Biochemist: Which surface of the target does the binder cover?

Structural biologist: A loop-rich patch of Maricaulis maris hydroxyacylglutathione hydrolase, mixing histidines, acids and exposed hydrophobic side chains, with helices at its edge. All structures and outcomes here are computed, and none has been measured.

Biochemist: The target sequence is MSELLIRQFPCLSDNYGFLIHDPDSGETATIDTPDADVILNEADQAGWSITQIWNTHHHFDHAGGNETIQALTGAKVVAPRYDRHRIPGISMEVEDGDVISLGDHKAKVFYTPGHTMGHVCYHMPMDGIAFVGDTLFALGCGRLFEGTPAEMWHSLSRLAALPDETRIYCAHEYTEANARFALSIDPDNHDLQVYAAMVEGERARGEPTVPTTIAAEKAANPFLRPDDPAIRARLGMEHDDDEEVFAEIRRRKDSF

The starting minibinder is MYNFDKGFTNEEIIRDYEYDIEKLTYLLERLIASGDNSPRIKLTRSIAISMIKEFKEEVEELKQ

Co-folded model of the target and the binder:
């Protein structure tokens, strides 16, 4: 099995586009379609032919380029079953636990409601990566457009259980703002302080903060740390359930 | 036009459309600023304009 090749590139104001390519099969997937023209140009520069689209959810900055890319390439659209009436042109509807392929590279689908009710993530365990859309961000998590705090906390808990070394590709460059909020919640966390300083340097140089890792997020991301005693003490929630603490963290971020 | 499952409030649906309008507007402004009039870019601009109009009309209807 050849090494999976990954191209990450900016799209729109703050999105990342992703192309993944298997040299052995010649298969190429775009993970979401924030900007069809940018995605097509990146594939052309790499010499790759797009053969699949893997959607995380229905928002325009994730599925909006599907029609154009499908028309120009014939790519098969893999998309969440929940979004079957919101994403046009689906070739394969996927649900929690489904396995899809790019050549010999396998992805396991995680149903991760919260940001939207249709959201899925793609975990490629043999490649050590996951595409998590708008469920998990570096030092953050997605806003709840459609799901509840309980649903998002469950979804995030499942992602946090992935192997520590898993590289996490999230869909937006929100990390600098997320770090500012995270420090307001957990100011004495050394891992967070180091992570935030690194992010400040990367963003000052125009460098991406994605991918991150499960290990780094478990150490520093307040949305994965509702059980942390220092966070709980700061919120006055020492005796609340993890889900209630998560919900309060999300509420404070929404008003920050 | 999106098909929402039963149980979403008008406010929830409006937030979803307004998010997409913001992203579409950014894309449209970039395509206009590029000065590129190739057939693919002209088509993409036309689609974005149509989607923005449709989504704004839906938002206005839901607010009534």

What does the first step, E to Q at position 12, do?

Structural biologist: The binder's E12, in helix 1, only grazes target F145. The mutation is predicted to be strongly beneficial and becomes the baseline. Q12 brushes target F145 and E146, so the gain may come from removing a negative charge near E146.

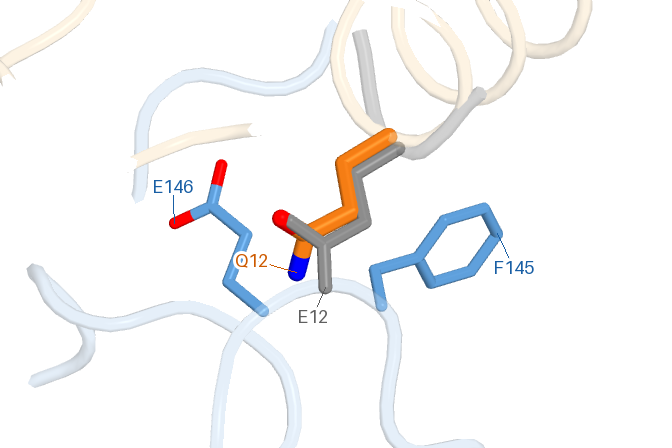
E to Q at position 12 beside F145 and E146, with the old side chain gray, the new one orange and target residues blue. Each close-up shows one of several predicted models, with close polar atoms joined by dashes; some don't hold up in repeat predictions, and the text doesn't count them.

Biochemist: And F to R at position 8?

Structural biologist: F8, in the binder's opening loop, rests against target M117 and E146. The prediction is strongly deleterious. No reliable pose emerges, perhaps because arginine cannot replace the hydrophobic contact with M117.

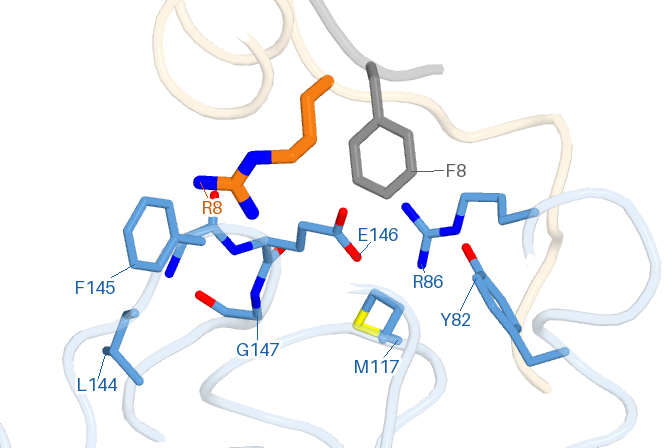
F to R at position 8, overlaid on the earlier pose near M117 and E146.

Biochemist: What about D to N at both positions 16 and 20?

Structural biologist: D16 hydrogen-bonds to target H58 and H59, near E146. D20 lies against target H59 and F60, near D61, and bonds to the F60 backbone. Together the mutations are predicted to be strongly deleterious. The pose becomes uncertain, and neither can be blamed individually.

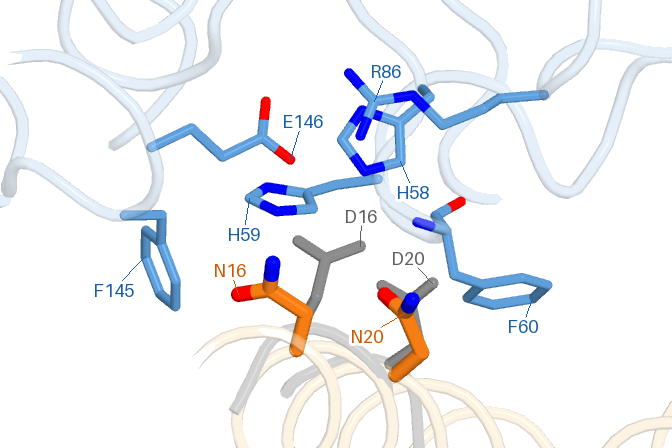
D to N at positions 16 and 20, overlaid on the earlier pose near H58, H59 and F60.

Biochemist: Suppose we take F to Y at position 8?

Structural biologist: The baseline's F8 still meets target M117 and E146. Tyrosine is predicted to be deleterious. It keeps both contacts and adds hydrogen bonds to target Y82 and E146, while binder R40 loses one to target N41. This site may prefer a wholly nonpolar side chain.

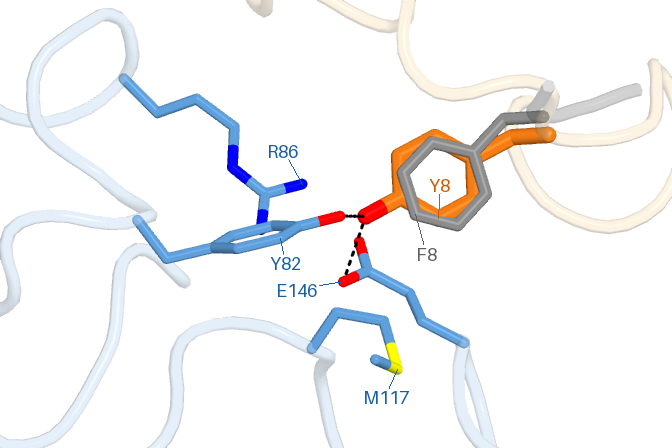
F to Y at position 8, with Y82, M117 and E146.

Biochemist: Next, Y to H at position 2 with L to Y at position 27?

Structural biologist: Y2 contacts target H58 and R86, bonding to the H58 backbone, and L27 sits on target L12 and F60. This pair is predicted to be deleterious. H2 hardly reaches H58, Y27 adds target D35, and binder R40 and I41 lose contacts. Either mutation could be responsible.

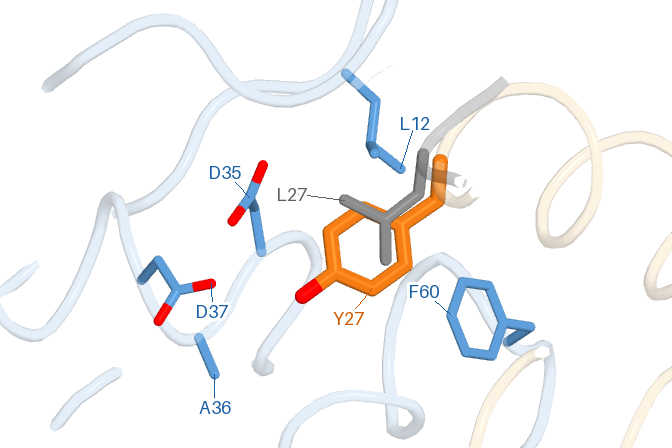
L to Y at position 27, with L12, D35 and F60.

Biochemist: How does D to S at position 16 fare?

Structural biologist: D16 bonds to target H58 and H59 but sits near the like charge of E146. Serine is predicted to be beneficial and is kept. It only skims target H58, H59 and F145, so relief of repulsion plausibly outweighs the lost bonds. Asparagine also removed that charge, but came with a second mutation.

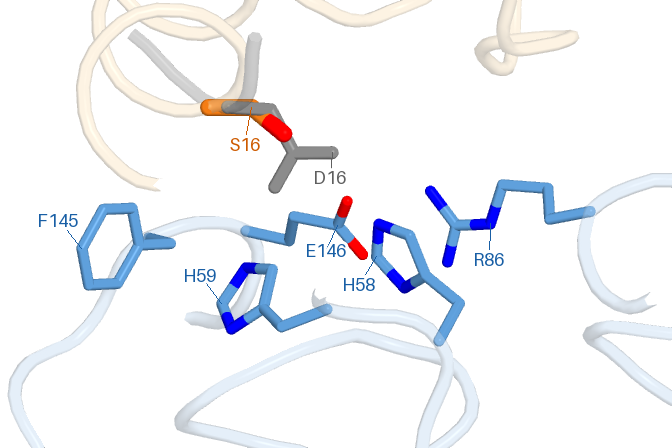
D to S at position 16, with H58, H59 and E146.

Biochemist: And L to A at position 24?

Structural biologist: L24 leans on target F60. The prediction is beneficial, so alanine joins the baseline. It still touches F60, binder K23 now does too, and binder S16 bonds to target H59, although the opening loop loses some contacts. A smaller side chain may let helix 1 settle better.

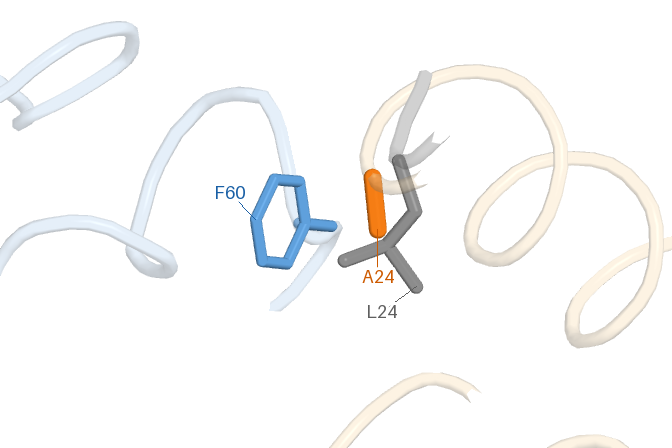
L to A at position 24, beside F60.

Biochemist: What about D to S at position 20 plus K to R at position 23?

Structural biologist: D20 contacts target H59 and F60, while K23 lies against target F60 and D61 and forms a salt bridge with D14. The combination is predicted to be strongly deleterious. Neither new residue holds a lasting contact, and binder R15 loses its bond to the target's L144 backbone. This step alone cannot separate their effects.

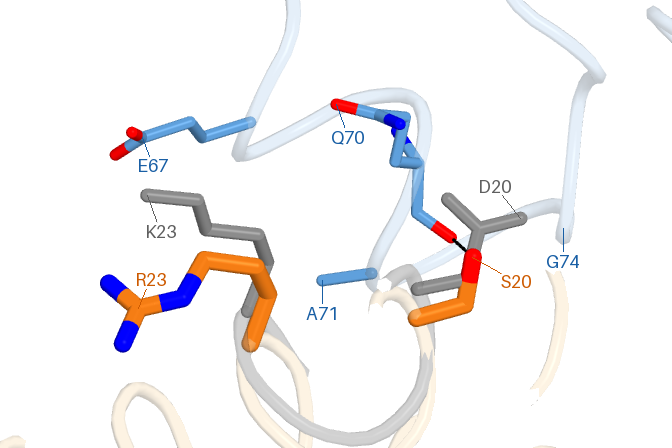
D to S at position 20 and K to R at position 23, with the old binder overlaid on the new pose near E67, Q70 and A71.

Biochemist: And F to L at position 8 with D to S at position 20?

Structural biologist: F8 sits against target M117 and E146, and D20 against target H59 and F60. These are predicted to be beneficial together, and both are carried forward. L8 keeps phenylalanine's partners, S20 keeps the bond to the F60 backbone, and binder Y2 and K6 gain bonds to target R158 and Y82. Neither earns sole credit, but serine's fit here casts suspicion on arginine in the previous step.

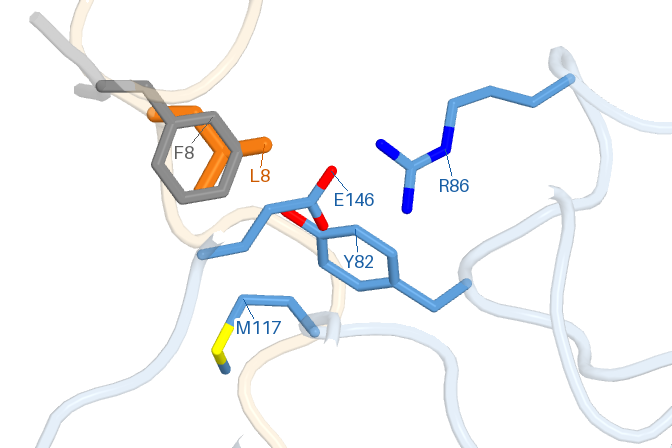
F to L at position 8, with Y82, M117 and E146.

Biochemist: What does A to E at position 24 do?

Structural biologist: A24 touches target F60. Glutamate is predicted to be strongly deleterious. It also touches F60, but binder K23 and L27 lose that ring. A longer, charged side chain probably disrupts the close fit.

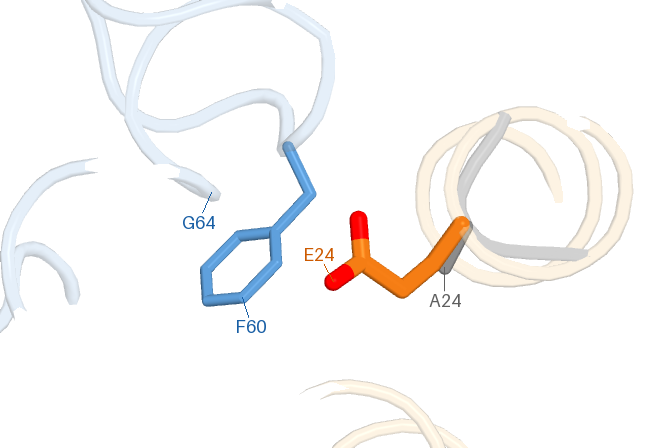
A to E at position 24, with F60 and G64.

Biochemist: Now Y to K at position 2 and I to V at position 47?

Structural biologist: Y2 now lies on target Y111 and bonds to R158, while I47, in helix 2, meets target E67 and T68. The step is predicted to be neutral, so the baseline stays. K2 finds no stable partner and V47 keeps only E67. A new salt bridge from binder R40 to target D44 may compensate.

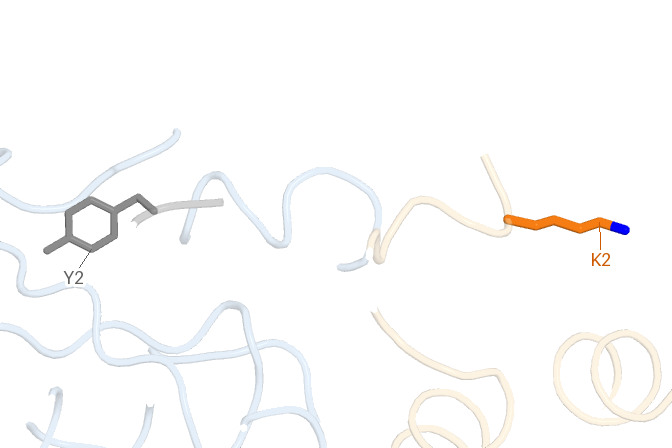
Y to K at position 2, with the old binder overlaid on the new pose and no target residue close enough to draw.

Biochemist: And Y to T at position 26?

Structural biologist: Y26 covers target L12 and S13. Here the prediction is deleterious. Threonine just grazes S13 and is probably too short to cover the leucine.

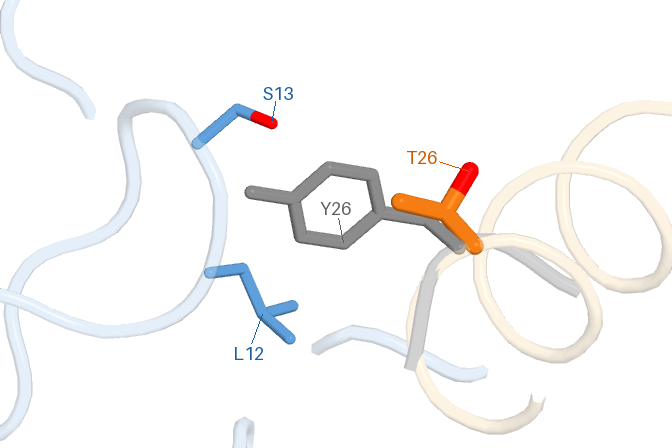
Y to T at position 26, with L12 and S13.

Biochemist: What about K to H at position 6?

Structural biologist: K6 touches target M117, pairs with E151 and bonds through its backbone to Y82. Histidine is predicted to be neutral and is not adopted. Only the M117 contact remains, suggesting that the polar links are dispensable.

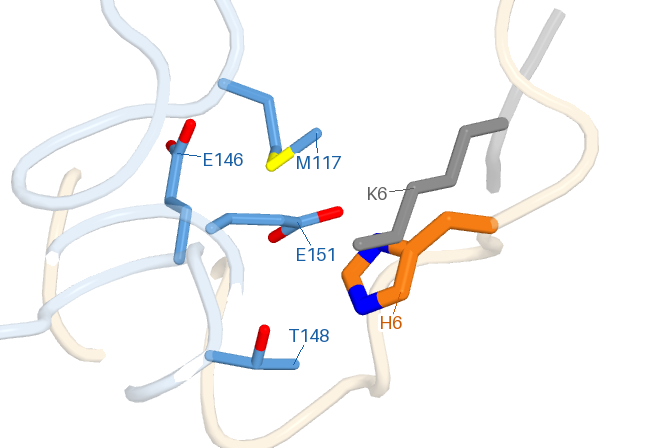
K to H at position 6, with M117 and E151.

Biochemist: And M to I at position 1?

Structural biologist: M1 has no persistent target contact. The predicted effect is neutral, leaving the baseline unchanged. I1 reaches target A150 and H154, and binder Y2 trades its bond to target R158 for bonds to S155. The tip seems able to rearrange at little gain or cost.

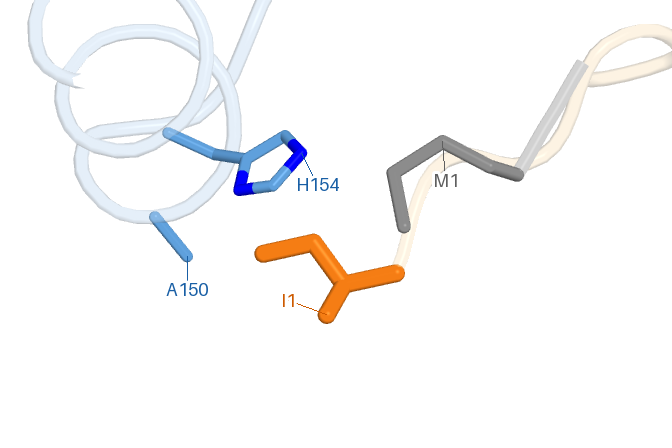
M to I at position 1, with the old binder overlaid on the new pose near A150 and H154.

Biochemist: How about R to Q at position 30?

Structural biologist: R30 forms a salt bridge with target D35. Glutamine is predicted to be neutral, and arginine stays. Q30 makes no lasting contact, so the bridge apparently adds little.

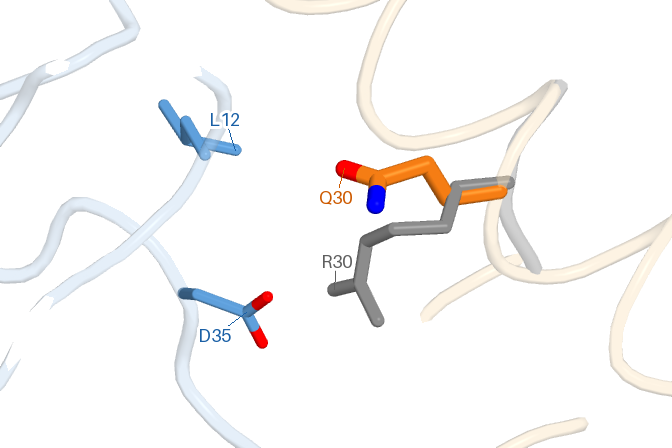
R to Q at position 30, with L12 and D35.

Biochemist: And A to W at position 24?

Structural biologist: A24 rests on target F60. This mutation is predicted to be strongly deleterious. W24 touches target F60 and E67, the pose shifts, and binder Y2 and K6 lose their hydrogen bonds. The large ring likely crowds the site, consistent with alanine also outdoing leucine and glutamate.

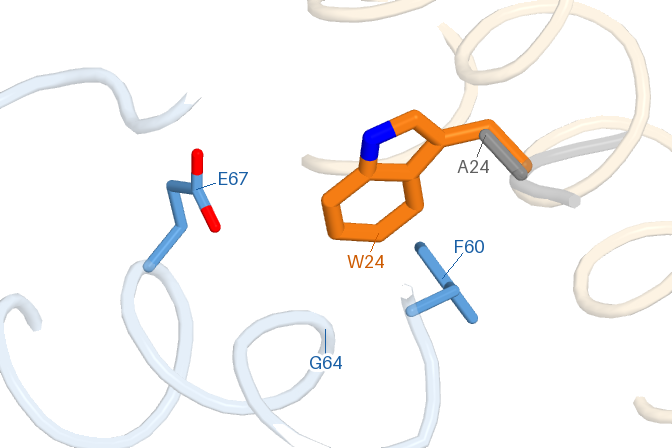
A to W at position 24, with F60, G64 and E67.

Biochemist: Which design comes out best overall?

Structural biologist: The one carrying L8, Q12, S16, S20 and A24. It is predicted to be far better than the start, with a confidently modelled interface.

Its sequence is MYNFDKGLTNEQIIRSYEYSIEKATYLLERLIASGDNSPRIKLTRSIAISMIKEFKEEVEELKQ

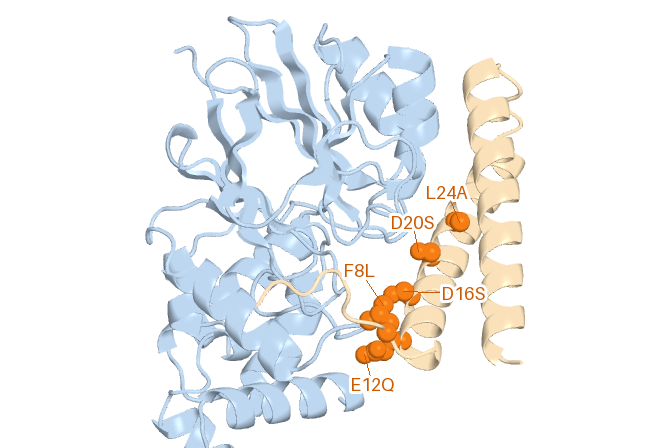
The final complex, with the target pale blue, the binder pale orange and side chains that differ from the start as orange spheres.

Biochemist: So what does this target want from a binder?

Structural biologist: The predictions favor a helix fitted closely around target F60, with alanine at binder position 24, flanked by S20, K23 and L27. They favor uncharged Q12 and S16 near target E146, a nonpolar residue at position 8 against target M117, and tyrosine at 26 over target L12. Binder Y19, against target H59, D61 and F145, and R40, paired with target D37, also carry contacts but are untested. Positions 1, 6 and 30 look tolerant.

They disfavor acids at binder positions 12 and 16, bulk or negative charge at 24, arginine or tyrosine at 8, and threonine at 26. Arginine at 23 and paired asparagines at 16 and 20 also warrant caution, though none of these is tested alone.